# Side-chain swaps at an antibody interface with heat shock 70 kDa protein 12A

A site that mixes exposed hydrophobic side chains with carboxylates poses a chemical problem: a binder must cover the nonpolar surface without stripping water from charges that it cannot pair. Here an antibody Fv faces such a site on heat shock 70 kDa protein 12A from Methylococcaceae, whose sequence below may represent a single domain. All structures and binding outcomes come from computation, and none has been measured experimentally.

Target sequence: MRIDSDGNMELTAEENQDLMDRLDIPESEYDDPPVEIECVGIENEVATFKATNTKTGKSVEMVFDLMDDDD

Starting design: VH: QVQLQQSGPRLVRPSQTLSLTCAISGDSVSKPLAVNSWIRQSPSRGLEWLGRTYYFYMWVNDYAVSVKSRITVNPDTSRNQFTLQLNSVTPEDTALYYCARRPLLDRGSEIWGQGTLVTVSS VL: QSALTQPASVSGSPGQSITISCTGTSSDGVRLDYVSWYQQHPDKAPKVLLYEVSKRASGVSSRFSGSKSGNTASLTISGLQAEDQADYHCSSYLNKSTIVFGGGTKLTVL

The predicted pose of the binder on its target:
Amino acid sequence: MRIDSDGNMELTAEENQDLMDRLDIPESEYDDPPVEIECVGIENEVATFKATNTKTGKSVEMVFDLMDDDD
Amino acid sequence: QVQLQQSGPRLVRPSQTLSLTCAISGDSVSKPLAVNSWIRQSPSRGLEWLGRTYYFYMWVNDYAVSVKSRITVNPDTSRNQFTLQLNSVTPEDTALYYCARRPLLDRGSEIWGQGTLVTVSS
Amino acid sequence: QSALTQPASVSGSPGQSITISCTGTSSDGVRLDYVSWYQQHPDKAPKVLLYEVSKRASGVSSRFSGSKSGNTASLTISGLQAEDQADYHCSSYLNKSTIVFGGGTKLTVL
Repeated sequence: MRIDSDGNMELTAEENQDLMDRLDIPESEYDDPPVEIECVGIENEVATFKATNTKTGKSVEMVFDLMDDDD
Repeated sequence: QVQLQQSGPRLVRPSQTLSLTCAISGDSVSKPLAVNSWIRQSPSRGLEWLGRTYYFYMWVNDYAVSVKSRITVNPDTSRNQFTLQLNSVTPEDTALYYCARRPLLDRGSEIWGQGTLVTVSS
Repeated sequence: QSALTQPASVSGSPGQSITISCTGTSSDGVRLDYVSWYQQHPDKAPKVLLYEVSKRASGVSSRFSGSKSGNTASLTISGLQAEDQADYHCSSYLNKSTIVFGGGTKLTVL
């Protein structure tokens, strides 16, 4: 996961596929997936995001260490 | 080009609150990942980082342990500025106060204000 | 006493190289991979020279270089010039979210 210069979160194709799998999103919905992502906290330059399948209510947490965005 | 303009009183009485303002031109205080910091300098302690605020989905604050109980750094989006408030000051808080701003992810692009000398005395 | 220790002063002649040290300990939580160096001329705000140990800020001469070994980061100024006479400060992260500065080093060019 990367953060661009405008502060937008970017997932790799593999990360996005893993998210779809973890949220039980079928392939038929990949063009417009029912997913909402929100930042739930930032502590010690680690951001925690919560992704929610808005149809089922299933959610997962993702973390991003802002100090490691120099790759 | 981004620039910082500092303002605030130069004399503060002991036990009062020191309040300083840093106005930003050429960029938004709420630009994501732009870190807004306060640093002070005195002959006895040198440079001393006090705290910061920045926006990334939410406003984040981090403060030096030495002042954590007395400090607040706030953004003001309507005036495009950020402020320092330091409560219960003593003569030990006499210093030249700087504001500074940088991208969180680009530590080489830091800019500093010109400084404000604040004296704490009765 | 700061968690980062610098010599109070150093001196050199024009054309020489000088090195300024910045020493921390891991027990203090100092992260030497994030050391920055600042130059401060009299009556001026500090200006960043180096960040992340050895990366130069935009517009900074290649005469300024940085390194670290063990618990010590170093700033080296080669081809010393009169305009290099200034105070030099190191800083680094403390516990990922806060910053500490060294005590500063006055460089005199003789």

Residues are numbered sequentially along each chain, without an antibody numbering scheme. Each round is compared with the current lead, initially the starting design.

At the start, heavy-chain F56, Y57, M58 and V60 in CDR-H2 cover a largely nonpolar patch that includes target I3, C39, I42, A47, F49 and L66. Heavy-chain R52 pairs with target E45, while the light chain meets target loop residues N44, D65 and M67.

## The light-chain loops and the nonpolar patch

Round 1 makes the light-chain swap R31K in CDR-L1, and predicted binding is essentially unchanged. Arginine rests against target M67, whereas lysine keeps the positive charge but finds no consistent partner. That contact appears to contribute little, and the starting design remains the current lead.

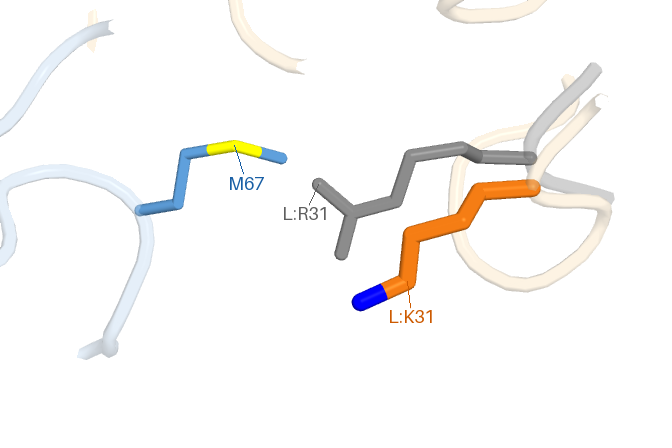
Light-chain R31K near target M67, with the old side chain in gray, the new one in orange and target residues in blue. Dashes in these pictures mark polar contacts in a single prediction; the text counts only contacts that most of the models share.

In round 2, heavy-chain Y57P+L105N underperforms in silico and is dropped. Beforehand, heavy-chain Y57 lies against target C39 and F49, and L105 in CDR-H3 touches target D69. The variant cannot be placed reliably, so its contacts are unknown. Proline removes an aromatic ring and constrains the backbone, while asparagine makes a nonpolar position polar; either could be responsible.

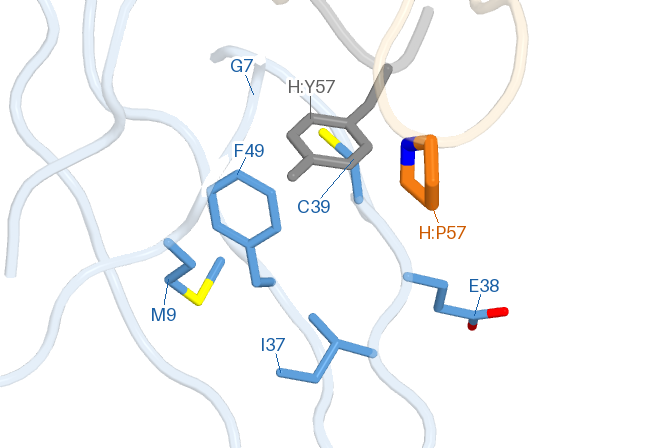
Heavy-chain Y57P, shown with target residues including M9, C39 and F49.

Round 3 introduces light-chain K96R in CDR-L3, which is predicted to stabilize the complex. Lysine forms a salt bridge with target D65. Arginine preserves it, adds a hydrogen bond to the backbone of target N44, and lies against both N44 and M67. Its broad, flat guanidinium group can serve several partners at once, which plausibly explains the gain. K96R is carried forward.

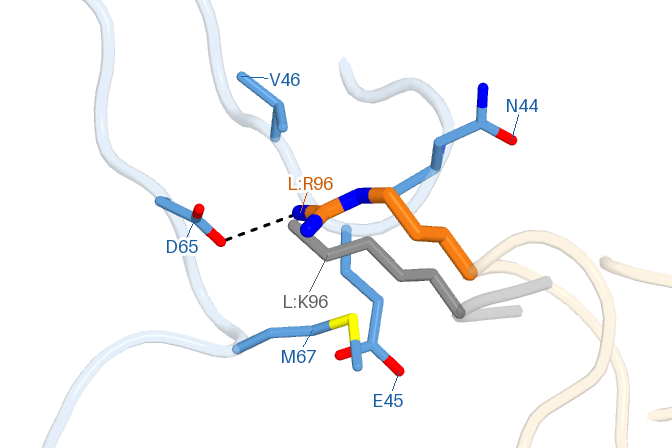
Light-chain K96R among target N44, E45, V46, D65 and M67.

## CDR-H3 and the surroundings of target E45

With heavy-chain L104R+L105W in round 4, predicted binding stays about the same. At position 104, leucine's packing against target L66 gives way to arginine's hydrogen bonds with the target L66 and D68 backbones and a salt bridge to D70. At 105, leucine touches target I3 and L66 in the current lead, while tryptophan spans I3, D4, S5 and D70.

Elsewhere, heavy-chain K31 and Y54 gain contacts, but heavy-chain L33 leaves target I3 and heavy-chain Y57 loses a hydrogen bond to the target M9 backbone. Gains and losses may cancel, and neither swap is kept.

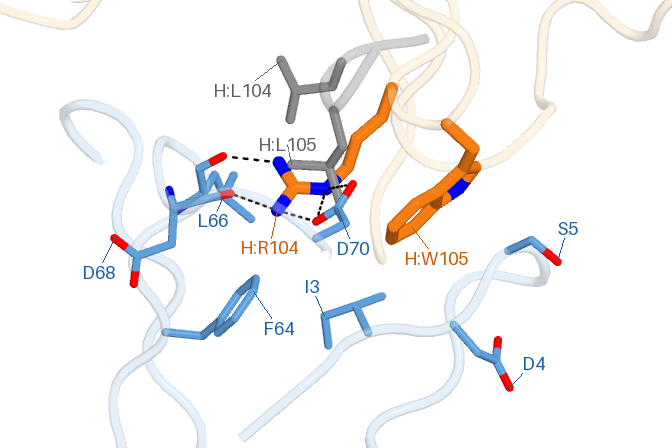
Heavy-chain L104R+L105W near target I3, D4, S5, L66, D68 and D70, with the old binder superimposed on the new pose.

Round 5 combines heavy-chain R52K+P103S, and predicted binding is improved. Lysine at 52 in CDR-H2 retains the salt bridge to target E45, and neither residue at 103 in CDR-H3 makes a persistent target contact. Heavy-chain Y54 now hydrogen bonds to target E45 and lies against E45 and L66, while light-chain Y93 releases E45 and heavy-chain L104 draws back from L66.

The smaller cation may make room around the carboxylate, or removing proline may let CDR-H3 relax. The two effects cannot be separated, and both swaps enter the current lead.

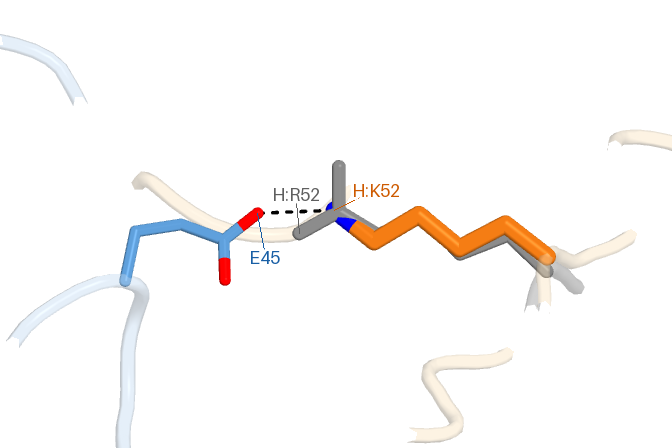
Heavy-chain R52K beside target E45.

Heavy-chain L105W alone, in round 6, is predicted to destabilize the complex. Leucine touches target I3, and tryptophan extends to D4 and S5 as well. However, heavy-chain L33 loses I3, heavy-chain R107 loses its hydrogen bond to the target L66 backbone, and heavy-chain Y57 switches backbone partners from target M9 to G7. The bulky indole may disturb more than it adds, and leucine stays.

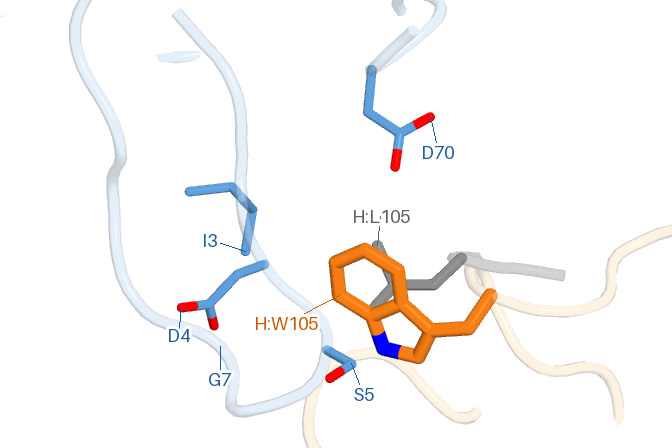
Heavy-chain L105W with target I3, D4, S5, G7 and D70.

Round 7 applies heavy-chain L104R+L105W to the updated lead and performs comparably in silico. Tryptophan again reaches target I3, D4 and S5, with the same contacts lost as in round 6. Where heavy-chain L104 only grazes target L66, arginine meets F64 and hydrogen bonds to the L66 and D68 backbones. These additions may offset the cost of tryptophan, but the pair is not adopted.

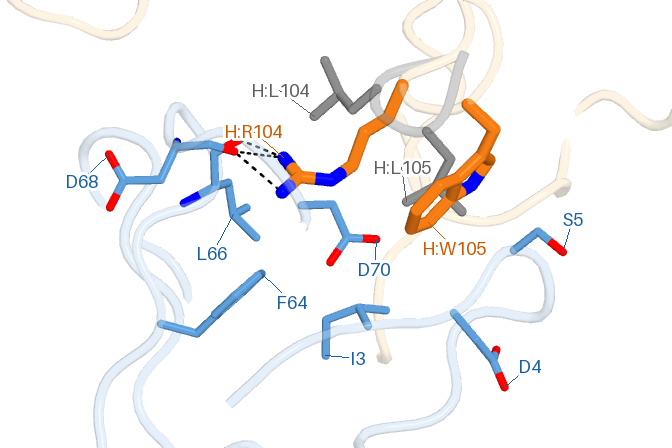
Heavy-chain L104R+L105W with target residues including I3, D4, S5, F64, L66 and D68.

In round 8, heavy-chain L105W+S109T leaves predicted binding roughly level. Tryptophan here contacts just target I3, as leucine does, and position 109 in CDR-H3 has no stable target partner before or after. Heavy-chain Y54 and R107 both lose contact with target L66. Threonine may help the loop accommodate the indole, although the contacts do not show how. The current lead stands.

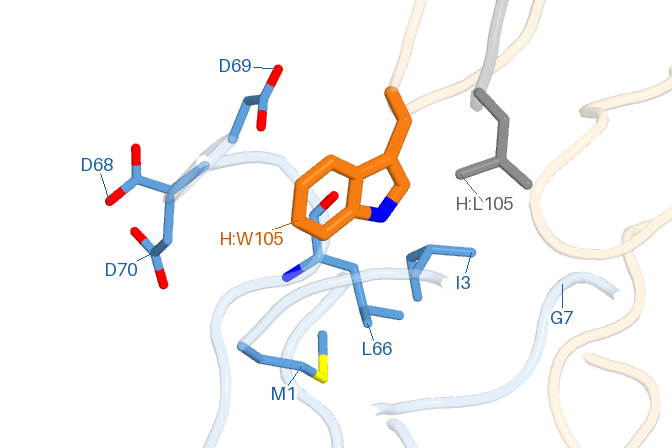
Heavy-chain L105W with target residues including I3, G7, L66 and D70.

## Around the target's acidic loops

Round 9 tests light-chain K55Y+S97H, and predicted binding is reduced. Lysine at 55 in CDR-L2 only brushes target D69, and tyrosine makes no lasting contact. At 97 in CDR-L3, serine sits against target E45, while histidine touches both N44 and E45 and hydrogen bonds to N44. The added contacts do not explain the decline. Removing a positive charge near an acidic loop, or fitting in a larger ring, could carry a cost. Both swaps are discarded.

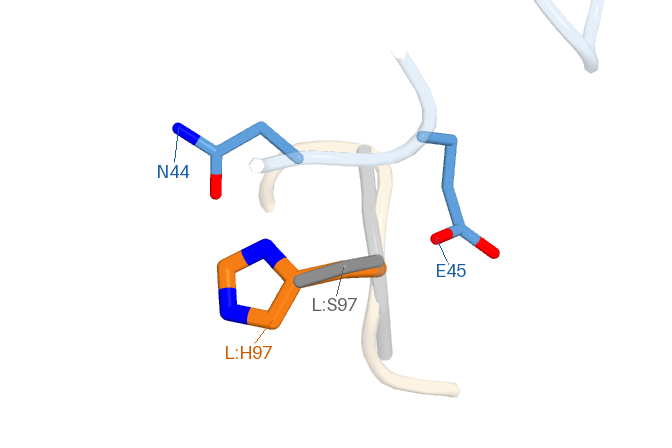
Light-chain S97H beside target N44 and E45.

Round 10 isolates heavy-chain L104R, with no appreciable change in predicted binding. A marginal leucine contact with target L66 is replaced by a salt bridge to target E45. Meanwhile, heavy-chain Y54 stops packing against E45, and heavy-chain R107 loses its bond to the L66 backbone. Another cation may add little at a carboxylate already paired with heavy-chain K52, and the swap is not retained.

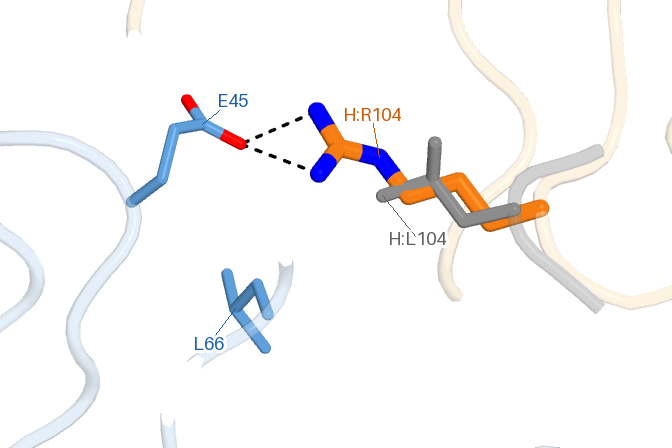
Heavy-chain L104R with target E45 and L66.

Light-chain R96N, in round 11, is predicted to destabilize the complex severely. Arginine's links to target N44, D65 and M67 disappear, and the binder shifts, leaving asparagine in only glancing contact with target C39. Heavy-chain F56 trades target A47 for F64, and heavy-chain Y54 and Y57 also lose contacts. A short, neutral amide probably lacks the reach and charge to hold these target loops. Arginine is kept.

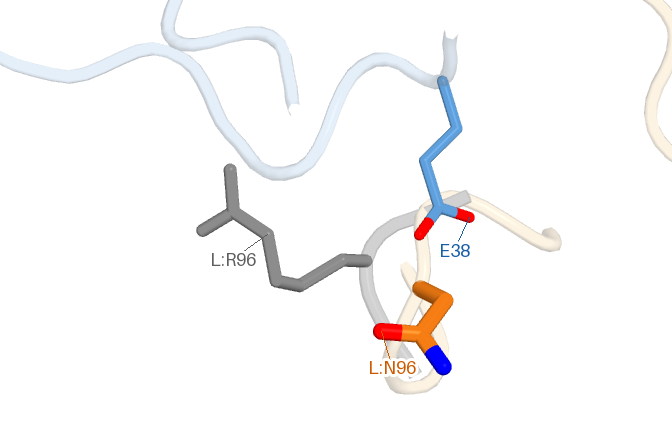
Light-chain R96N and target E38, with the old binder superimposed on the new pose.

In round 12, light-chain R31A roughly matches the current lead in silico. Arginine by now only skims target M67, and alanine has no regular contact. Together with R31K, this suggests that neither length nor charge matters much here. The swap is not carried forward.

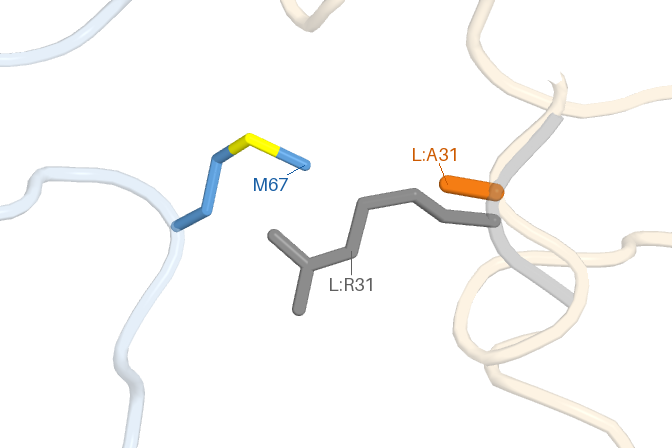
Light-chain R31A near target M67.

Round 13 makes light-chain R96L, and predicted binding is sharply reduced. Leucine still touches target N44, but loses the backbone hydrogen bond, the contact with M67 and the salt bridge to D65. Packing of heavy-chain Y54 against target E45 and heavy-chain M58 against target I42 also disappears. Nonpolar bulk seems unable to replace a charged hydrogen-bond donor here, and the current lead is retained.

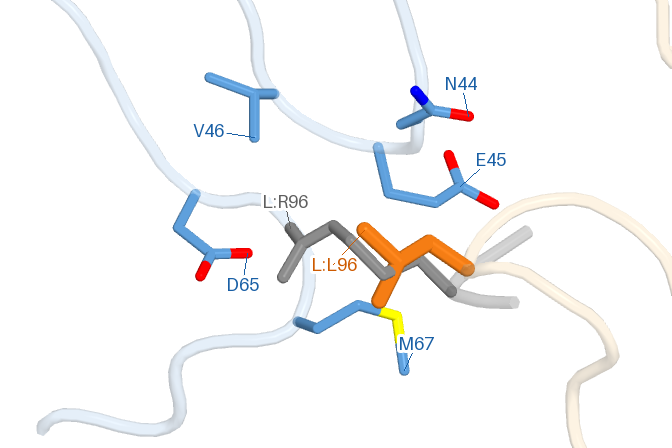
Light-chain R96L among target N44, E45, V46, D65 and M67.

## CDR-H2 and the target strands

In round 14, heavy-chain F56S+M58L underperforms by a wide margin in silico. In the current lead, phenylalanine nestles among target I3, I42, A47, F49 and L66, while methionine runs along C39, G41 and I42. No dependable pose emerges for the variant. A small, polar serine would plausibly leave the hydrophobic patch uncovered, but branched leucine may also fit poorly, so neither swap alone can be blamed. Both are set aside.

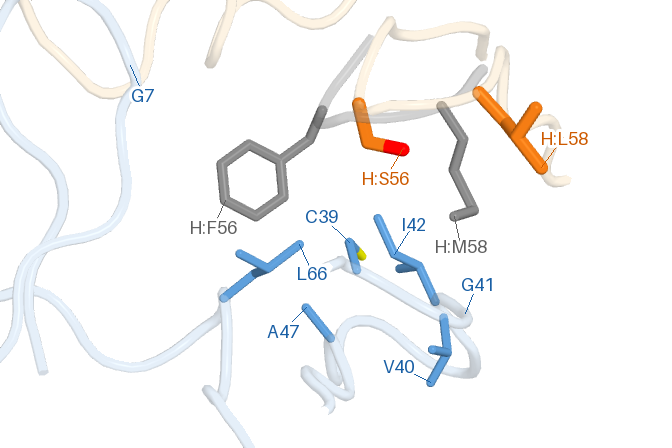
Heavy-chain F56S+M58L near target C39, G41, I42, A47 and L66, with the variant superimposed on the earlier design's pose.

Round 15 introduces heavy-chain M58E, which lowers predicted binding. Of methionine's contacts with target C39, G41 and I42, glutamate keeps only I42, and heavy-chain Y57 loses its hydrogen bond to the target M9 backbone. A carboxylate is probably costly to desolvate against this nonpolar strand, particularly on an acidic target. Methionine remains.

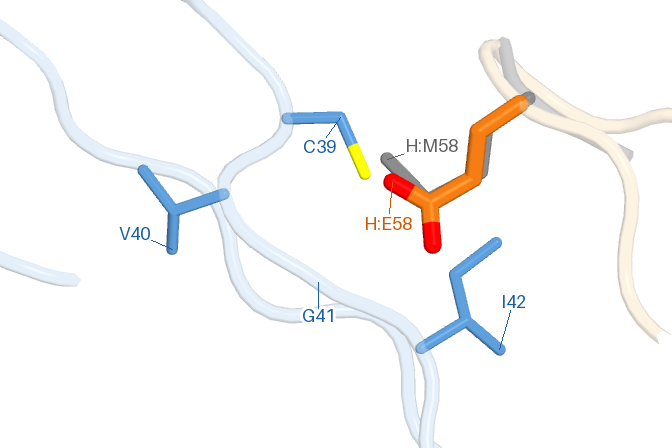
Heavy-chain M58E along target C39, V40, G41 and I42.

## The whole interface

The best design is the one from round 5, carrying light-chain K96R and heavy-chain R52K+P103S. Its predicted binding is greatly improved over the start, although the modelled interface is only moderately confident.

Final design: VH: QVQLQQSGPRLVRPSQTLSLTCAISGDSVSKPLAVNSWIRQSPSRGLEWLGKTYYFYMWVNDYAVSVKSRITVNPDTSRNQFTLQLNSVTPEDTALYYCARRSLLDRGSEIWGQGTLVTVSS VL: QSALTQPASVSGSPGQSITISCTGTSSDGVRLDYVSWYQQHPDKAPKVLLYEVSKRASGVSSRFSGSKSGNTASLTISGLQAEDQADYHCSSYLNRSTIVFGGGTKLTVL

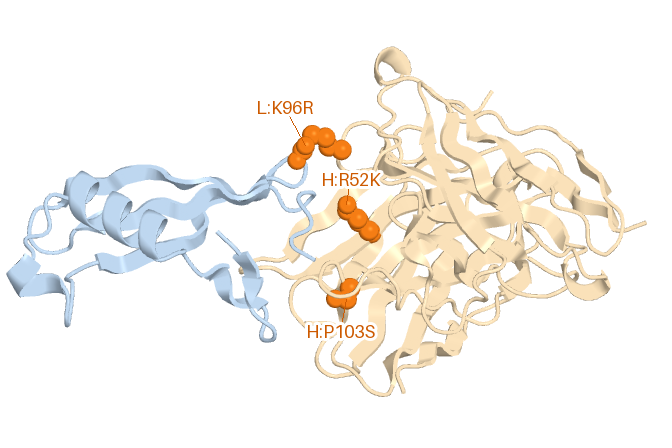
The final complex, with the target in pale blue, the binder in pale orange and side chains that differ from the start as orange spheres.

The predictions favor a binder that combines hydrophobic cover with precisely placed cations. Aromatic heavy-chain F56 and Y57 and flexible, nonpolar M58 cover the target strands, although the aromatics are tested only in paired swaps. The clearest preference is for arginine at light-chain 96, where it links target D65, N44 and M67. At target E45, the favored arrangement is a salt bridge from heavy-chain K52 and a hydrogen bond from heavy-chain Y54, seen with serine at heavy-chain 103.

The predictions argue against asparagine or leucine at light-chain 96, an acid at heavy-chain 58, tryptophan alone at heavy-chain 105, light-chain K55Y+S97H, and the paired swaps that remove CDR-H2 aromatics. Light-chain 31 tolerates lysine or alanine, and heavy-chain 104 tolerates arginine, all without predicted gain. Extra contacts from larger CDR-H3 side chains offer no modelled advantage here when they displace existing ones.